A phenylalanine near the end of a helix was the most distinctive residue of the site, offering a binder an aromatic face in a patch bordered by arginines. It belonged to the target, an N-acetyltransferase from a Gammaproteobacteria bacterium, and its partner was a helical minibinder of 64 residues. Every structure and every gain, loss or neutral effect described here was computed rather than measured.

Target sequence: MSEAKSESMLALQPVLSGSLVRIEPMRADDHDALFAVARDPLIWEQHPAHDRWQPAVFRKLFDEGLASGGGLTVRDATSGEVIGSSRYYEFRPDKRDISIGYTFLARRCWGSTYNHELKRLMLDHAFGFVDRVWFHIGIHNLRSRRAIVKVGGRLSHEVLDDPDRNGVSMAYYYIDRPAAQR

Starting binder sequence: MSDREELRALAKALLEAMGVDVRSDDDADRFAEEIRRRRGLTEEQAKRWVKANLRFQEWMARRR

A model of the two together, with the target as the first chain:
């Protein structure tokens, strides 16, 4: 059996490349490079989990991503530097949807088109097998809410003290597959 | 069932959902070990990883 052929069939951890970012499967060896980005408290300032810059908190987040089956490392396409992470999660075949989240990028990448390309690559890939992508964003994370709207996200609803999200108040955004790509 | 035995069974199921004819336990073990090696996973992490991917691949197989 060809390991290369088998790997290419694992759609929840793709290799995706654009002019700004390269996305690849998360590996255990990525921890230190990802933490070098994540240890910046300002990345988490508006996130419900404010403490992800702390080593033990980040280790737990990282290990869950590593085991999730959908964890991704994001690299700068030019320098090869690890600049952040994202994840596919909560694939629902009966609804033909999936979620994208757990996204963070180095602050030097903010205010540019890095996040737009990251989301576009992941969305285009997901629309190969689902009709809708969800984003779960804390209601007070105004930066992330604004960013998803710029990528074409639409607000579905908010849930205060959401029991499905550990009691966090969440805004639910979605993007549907464009008709031209159906 | 031990973690190793469970991982082998899950890896076999994943390969079969991907359309691979699994002829021996060695084939399943090699696949599981390659998943673990390429990503640096513990056996417990690999079980969780394979379960997530198995759900996806079983759905894809039903669509064929």
């Amino acid at each position: 059996m060809s390991e290369a052929k088998s790997e290419s069939m694992l759609a929840l951890q793709p290799v995706l490349s654009g002019s700004l970012v390269r996305i690849e499967p998360m590996r255990a060896d990525d921890h230190d490079a990802l933490f070098a980005v994540a240890r910046d408290p300002l990345i988490w300032e508006q996130h419900p989990a404010h403490d992800r810059w702390q080593p033990a908190v980040f280790r737990k987040l990282f290990d869950e991503g590593l085991a999730s089956g959908g964890g991704l490392t994001v690299r700068d396409a030019t320098s090869g530097e690890v600049i952040g992470s994202s994840r596919y999660y909560e694939f629902r075949p009966d609804k033909r949807d999936i979620s994208i989240g757990y996204t963070f990028l180095a602050r030097r990448c903010w205010g540019s088109t890095y996040n737009h390309e990251l989301k576009r690559l992941m969305l285009d890939h997901a629309f190969g097998f689902v009709d809708r992508v969800w984003f779960h964003i804390g209601i007070h994370n105004l930066r992330s809410r604004r960013a998803i709207v710029k990528v074409g996200g639409r607000l579905s609803h908010e849930v205060l003290d959401d029991p499905d999200r550990n009691g966090v108040s969440m805004a639910y955004y979605y993007i549907d597959r464009p008709a031209a790509q159906r | 069932m031990s973690d190793r035995e469970e991982l082998r069974a899950l890896a076999k199921a994943l390969l079969e959902a991907m359309g691979v004819d699994v002829r021996s336990d060695d084939d399943a073990d090699r696949f599981a070990e390659e998943i673990r090696r390429r990503r640096g996973l513990t056996e417990e992490q690999a079980k969780r990883w394979v379960k997530a991917n198995l759900r996806f691949q079983e759905w894809m197989a039903r669509r064929r």

In the starting model, the binder's third helix laid Phe56 and Trp59 against the target's Phe129 and Phe91, and Trp49 against its Leu10, Gln13 and Gly69. From the second helix, the binder's Arg38 and Arg39 formed salt bridges with the target's Glu7. Each mutant was made from, and compared with, the best design so far.

The first mutant changed glutamine 45 to asparagine and arginine 55 to methionine, and its predicted affinity fell sharply. Both sat in the binder's third helix, where Gln45 had rested on the target's Ala67 and Arg55 had grazed its Phe91 and Pro93. The mutant could not be placed reliably on the target, and those modest contacts did not explain so large a loss.

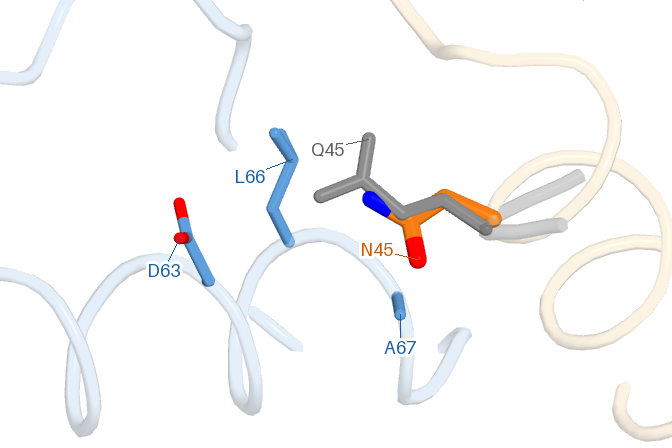
Glutamine 45 to asparagine near the target's Asp63, Leu66 and Ala67, with the old side chain gray, the new one orange and target residues blue. Each close-up shows one of several predicted models, with close polar atoms joined by dashes; the text counts only contacts that most of the models share.

With valine 20 to isoleucine and arginine 39 to leucine, the binder was expected to bind more tightly. In a binder loop, the longer Ile20 reached the target's Lys5 as well as Met1. Leu39 gave up arginine's bonds to the target's Glu7 and Gln13 but kept the backbone hydrogen bond to Ala28, while the binder's Phe31, Ile35 and Trp49 gained packing on the target's Met9. Added nonpolar contact may have outweighed the lost salt bridge. Both substitutions were carried forward.

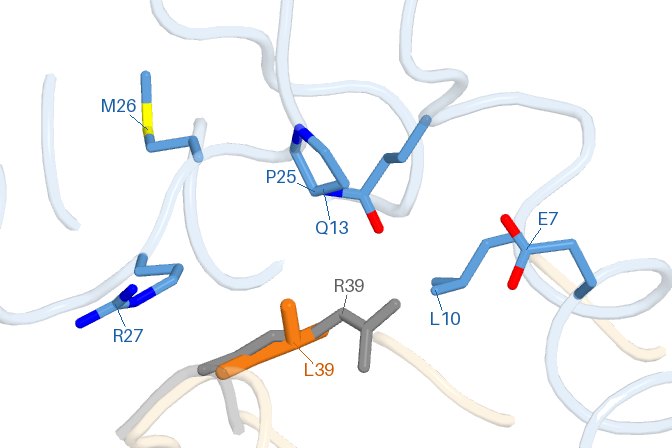
Arginine 39 to leucine, with the target's Glu7, Gln13 and Arg27.

For leucine 15 to methionine with phenylalanine 56 to isoleucine, the predicted verdict was strongly unfavorable. In the binder's first helix, Met15 lost a faint contact with the target's Met1. Ile56 still touched the target's Leu12 and Phe91 but no longer Ala11 or Phe129. Poorer coverage of this nonpolar patch may have contributed, although the substitutions were not tested separately.

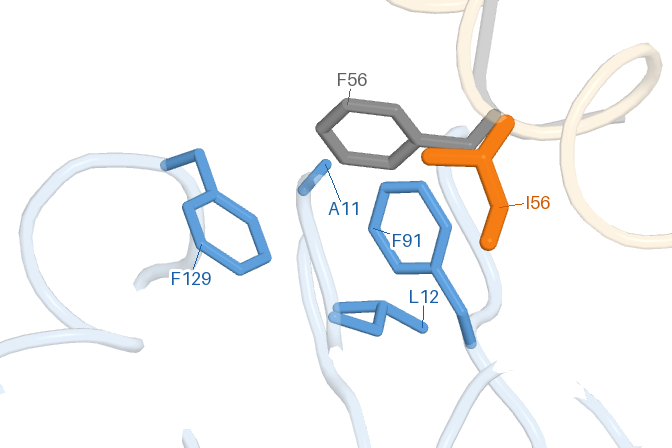
Phenylalanine 56 to isoleucine, with the target's Ala11, Leu12, Phe91 and Phe129.

The binder was next modified by glutamine 57 to histidine and tryptophan 59 to tyrosine, and its predicted affinity rose sharply. His57 only brushed the target, where glutamine had bonded to the backbone of Ser8. Tyr59 kept tryptophan's packing on the target's Phe91, Pro93 and Phe129, and added hydrogen bonds to Arg96 and the Phe129 backbone. A ring tipped with a hydroxyl seemed well suited to a nonpolar patch with a polar rim. This pair entered the best design so far.

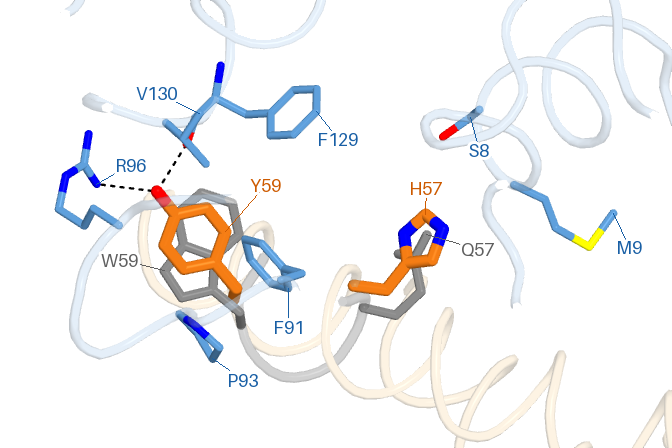
Tryptophan 59 to tyrosine and glutamine 57 to histidine, with the target's Ser8, Phe91, Arg96 and Phe129.

With isoleucine 35 to valine and phenylalanine 56 to methionine, the binder was expected to bind about as tightly. Val35, in the second helix, traded packing on the target's Met9 for contact with Glu7. Flexible Met56 reached all the target residues that phenylalanine had, suggesting that this position did not require a ring. Neither substitution was kept.

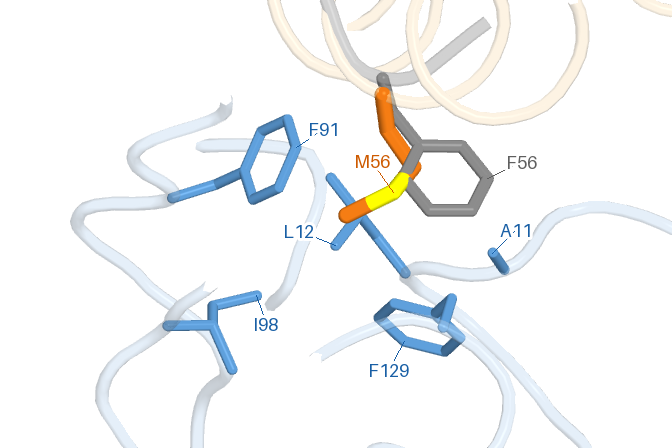
Phenylalanine 56 to methionine, with the target's Ala11, Leu12, Phe91 and Phe129.

The computed verdict on tryptophan 49 to isoleucine with tyrosine 59 to glutamine was strongly unfavorable. The binder's Trp49 had packed on the target's Leu10 and Gly69 and bonded to Gln13 and Ala67, while Tyr59 had covered the patch around Phe129. No dependable binding arrangement emerged. Glutamine can form hydrogen bonds but lacks a broad packing face, which offered one possible reason.

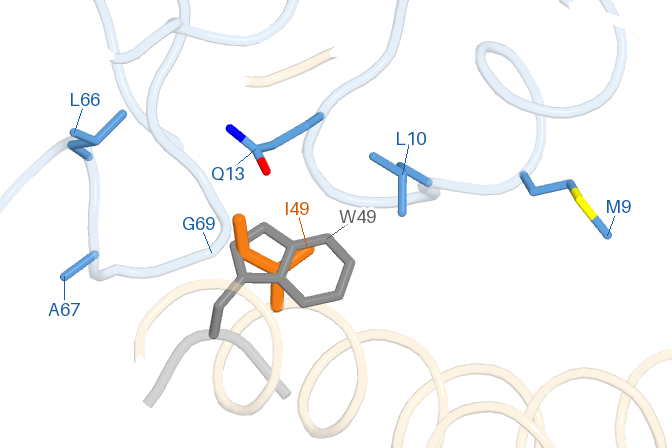
Tryptophan 49 to isoleucine, with the target's Leu10, Gln13, Ala67 and Gly69.

Changing arginine 38 to leucine and alanine 52 to serine left the predicted affinity roughly steady. Position 38 exchanged a hydrogen bond to the target's Ser6 for a backbone bond with Arg27. In the third helix, Ser52 bonded to the backbone of the target's Ser68, which alanine had only skimmed. A new hydrogen bond often just replaces one to water, perhaps explaining the lack of gain. The pair was set aside.

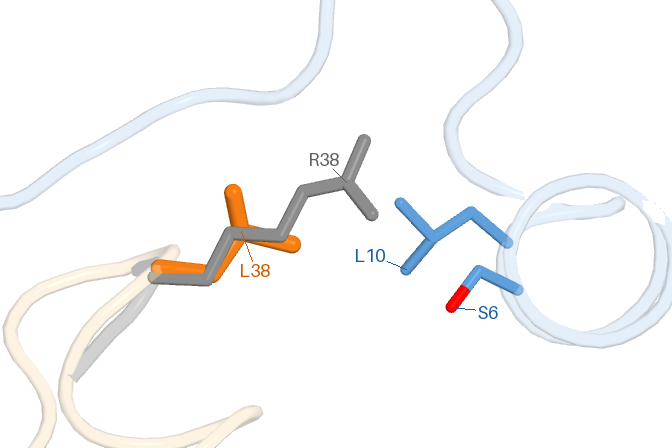
Arginine 38 to leucine, with the target's Ser6 and Leu10.

With isoleucine 35 to leucine and tyrosine 59 to methionine, the binder was expected to bind less tightly. Leu35 lost hold of the target's Met9. Met59 retained only the packing on the target's Pro93, losing Phe91, Arg96 and Phe129. A flexible nonpolar chain apparently could not stand in for both the ring and the hydroxyl.

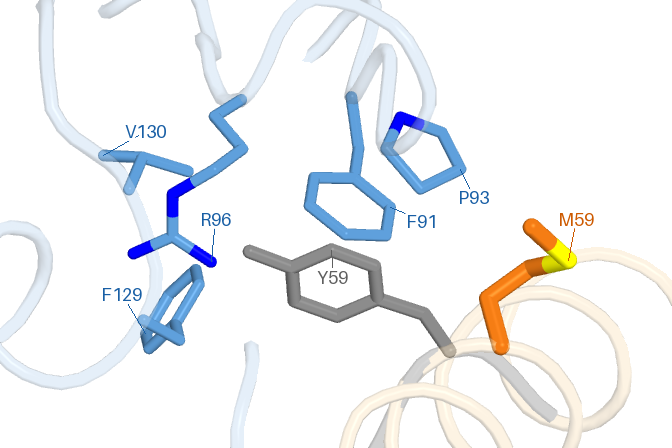
Tyrosine 59 to methionine, with the target's Phe91, Pro93, Arg96 and Phe129.

For arginine 55 to tyrosine with arginine 63 to glutamate, the prediction was strongly unfavorable. Tyr55 packed on the target's Phe91 and Pro93, as arginine had. At the end of the third helix, Glu63 removed a like-charge pairing with the target's Arg96 but formed no salt bridge and lost the hydrogen bond to the Phe129 backbone. The binder's Tyr59 also let go of Phe129. Those contacts seemingly mattered more than matching the charges.

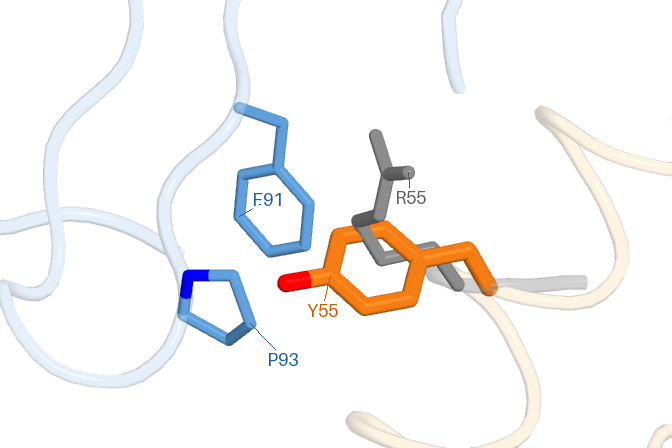
Arginine 55 to tyrosine, with the target's Phe91 and Pro93.

When arginine 48 to glutamate was combined with tyrosine 59 to lysine, the predicted affinity dropped steeply. The binder's Arg48 had packed on the target's Ala67 and formed a salt bridge with Glu64. The mutant had no trustworthy placement, but charge offered a plausible explanation: Glu48 would face an acid, and Lys59 would bring a positive charge toward the target's Arg96 while removing the ring.

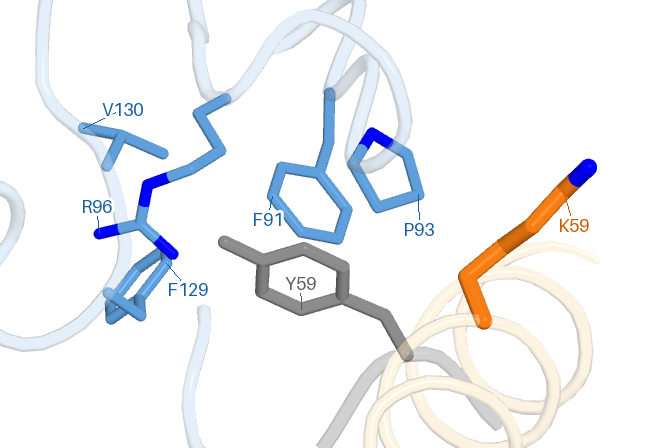
Tyrosine 59 to lysine, with the target's Phe91, Pro93, Arg96 and Phe129.

With glycine 40 to asparagine and arginine 63 to isoleucine, the binder was expected to bind much less tightly. In the loop after the second helix, Asn40 lost glycine's light touch on the target's Ala28 and may have constrained the turn. Ile63 only grazed the target's Arg96 and Phe129, having no side-chain donor to replace arginine's hydrogen bond.

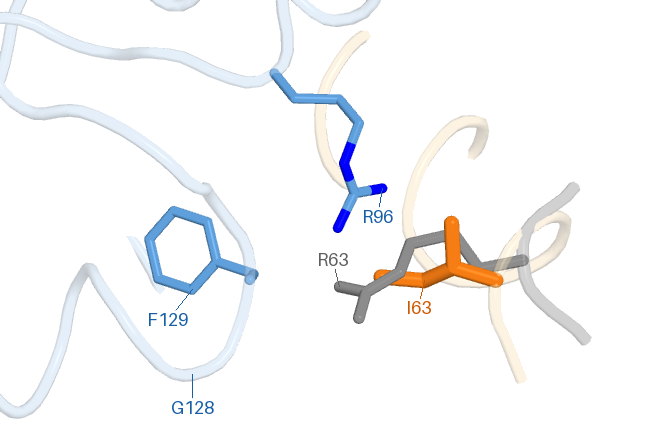
Arginine 63 to isoleucine, with the target's Arg96, Gly128 and Phe129.

The computed verdict on tryptophan 49 to valine with phenylalanine 56 to valine was favorable. Val49 gave up tryptophan's hydrogen bonds and packed on the target's Ala67 and Gly69, while Val56 kept all of phenylalanine's partners. Between them, the binder's Asn53 gained packing on the target's Leu10 and hydrogen bonds to the backbone of Ala11 and Leu12. Smaller neighbors may have let the helix settle closer, although isoleucine at either position had accompanied losses in other pairings. Both valines were carried forward.

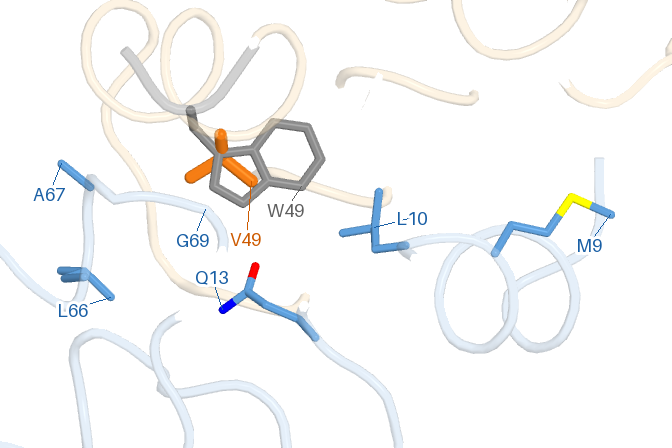
Tryptophan 49 to valine, with the target's Leu10, Gln13, Ala67 and Gly69.

Another mutant changed glutamate 34 to lysine and arginine 48 to tyrosine, and its predicted affinity held about level. Position 34, in the binder's second helix, made no lasting contact with either charge. Arg48 by now only packed on the target's Ala67, and Tyr48 touched it more lightly, so little appeared to be at stake. Neither substitution was retained.

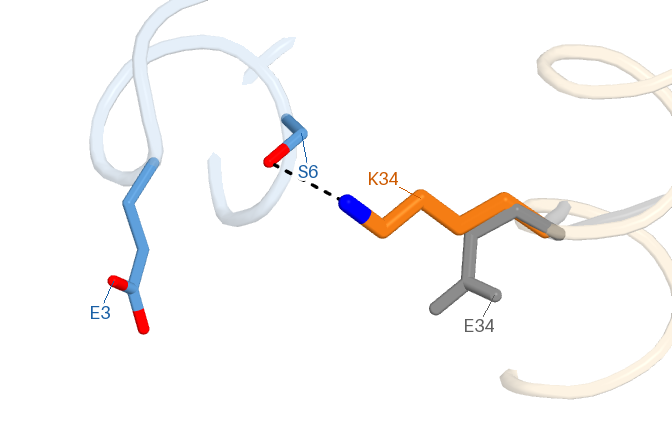
Glutamate 34 to lysine, with the target's Glu3 and Ser6.

With methionine 60 to tryptophan and arginine 63 to glutamine, the binder was expected to bind less tightly. The larger Trp60 kept methionine's packing on the target's Phe129 and also reached Ala11. However, the shorter Gln63 lost its hydrogen bond to the Phe129 backbone, as did the binder's Tyr59. The extra packing apparently did not repay those losses.

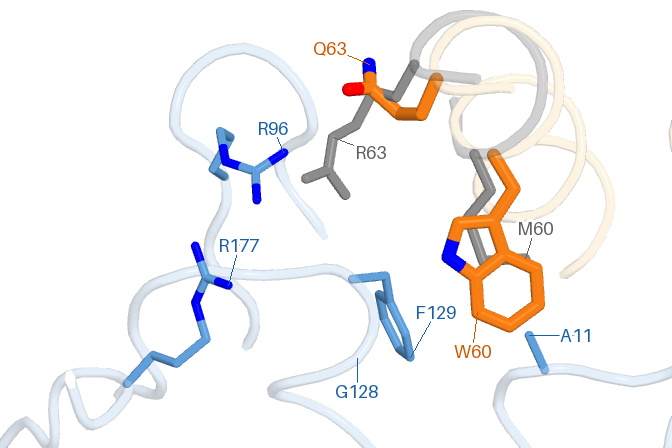
Methionine 60 to tryptophan and arginine 63 to glutamine, with the target's Ala11, Arg96, Phe129 and Arg177.

For leucine 39 to phenylalanine with tyrosine 59 to leucine, the predicted verdict was strongly unfavorable. The binder shifted on the target, and neither new residue held a stable contact. The backbone bond from position 39 to the target's Ala28 disappeared, along with the bonds from positions 59 and 63 to Phe129. Added bulk at 39 or the missing tyrosine could each have unseated it.

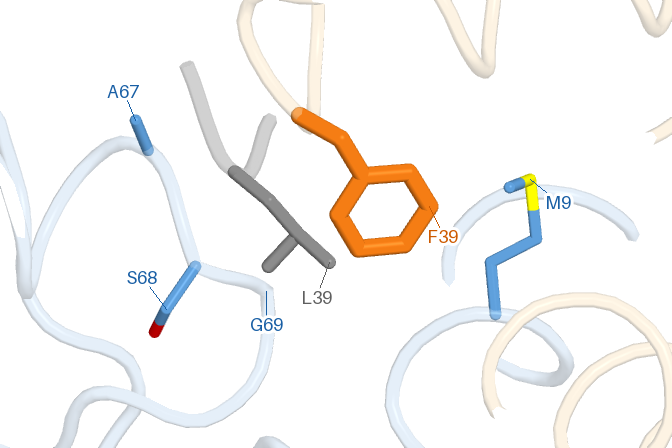
Leucine 39 to phenylalanine, with the old binder laid onto the new pose and the target's Met9, Ala67, Ser68 and Gly69.

The binder was then modified by arginine 38 to histidine and asparagine 53 to tyrosine, and its predicted affinity fell. His38 packed on the target's Arg27, which arginine had merely brushed. Tyr53 packed more widely and bonded to the target's Gln13, but forfeited asparagine's hydrogen bonds to the backbone of Ala11, Leu12 and Gly69. A compact amide, able both to donate and to accept, probably suited this exposed backbone better.

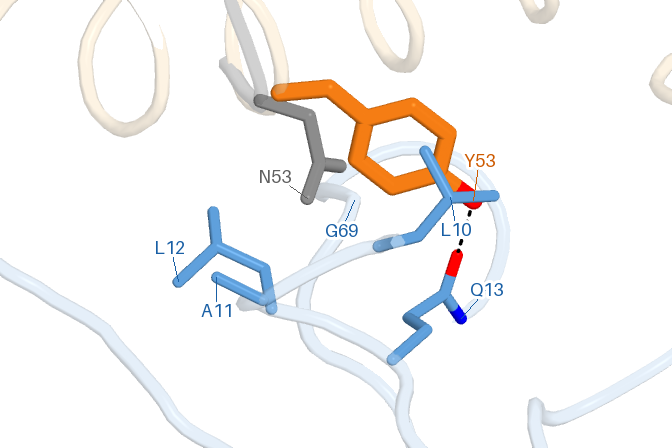
Asparagine 53 to tyrosine, with the target's Leu10, Ala11, Leu12, Gln13 and Gly69.

With glycine 40 to aspartate and arginine 48 to isoleucine, the binder was expected to bind far less tightly. Gly40 had lain lightly against the target's Ala28, and Arg48 against its Ala67. The mutant's placement was too uncertain to show a cause, but both replacements of Gly40 had now accompanied large losses, hinting that the loop relied on glycine's flexibility.

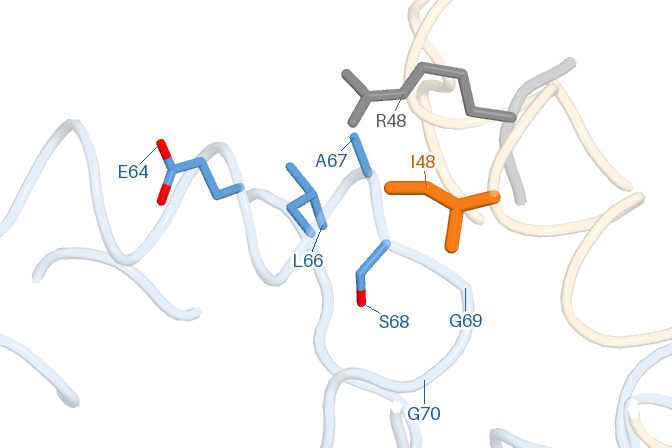
Arginine 48 to isoleucine, with the mutant laid onto the earlier design's pose and the target's Glu64, Leu66 and Ala67.

The computed verdict on glutamate 34 to aspartate with arginine 38 to tyrosine was roughly neutral. Asp34, like glutamate, stayed clear of the target. Tyr38 replaced arginine's glancing contacts with packing on the target's Pro25 and a backbone bond with Arg27. This edge of the interface seemed tolerant of change, and the pair was not kept.

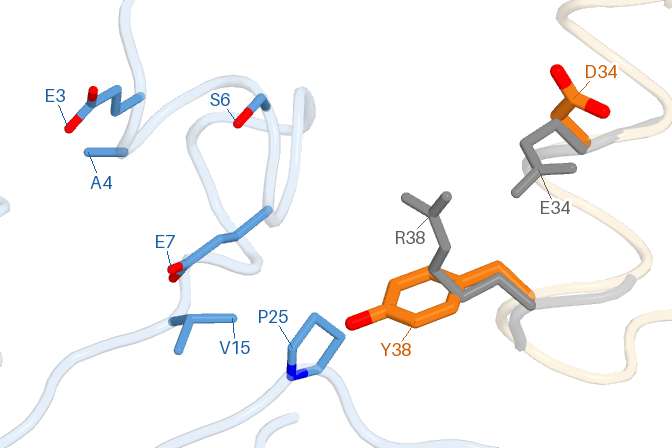
Arginine 38 to tyrosine and glutamate 34 to aspartate, with the target's Glu3, Ser6, Glu7 and Pro25.

The best design overall was therefore the mutant that introduced Val49 and Val56, which also carried Ile20, Leu39, His57 and Tyr59. It was predicted to bind far more tightly than the starting binder, with a confidently modelled interface.

Final binder sequence: MSDREELRALAKALLEAMGIDVRSDDDADRFAEEIRRRLGLTEEQAKRVVKANLRVHEYMARRR

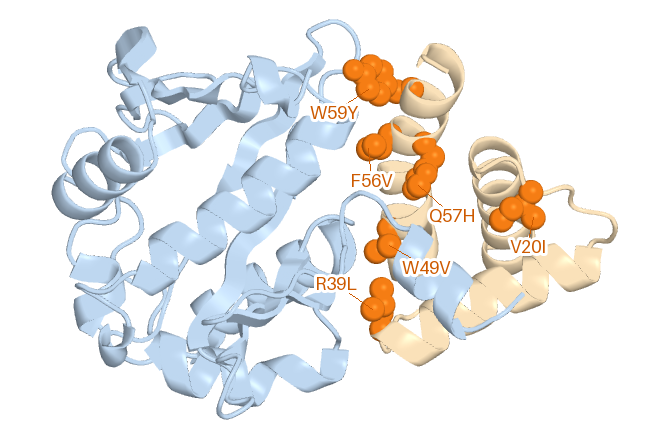
The whole final complex, with the target pale blue, the binder pale orange and the side chains that differ from the start as orange spheres.

The predictions favored a binder whose third helix carried the interface, although paired substitutions left each residue's share uncertain. At position 59 they favored tyrosine, packing on the target's Phe91, Pro93 and Phe129 while bonding to Arg96 and the Phe129 backbone. Arginine was preferred at 63, bonding to the same backbone despite the nearby positive charges, with Met60 packing alongside. Position 56 suited a nonpolar residue that touched the target's Ala11, Leu12, Phe91 and Phe129 together. Valine did so and, paired with valine at 49, accompanied a richer set of backbone hydrogen bonds from Asn53. Outside this helix, the models favored Leu39, with its backbone bond to the target's Ala28, followed by Gly40, while positions 34 and 38 tolerated variety.

The predictions argued against removing the ring at 59, replacing Arg63 or Gly40, and putting a bulky ring at 53. Above all, they disfavored giving up hydrogen bonds to the target's backbone around Ala11, Leu12 and Phe129 in exchange for extra bulk or apparently better-matched charge.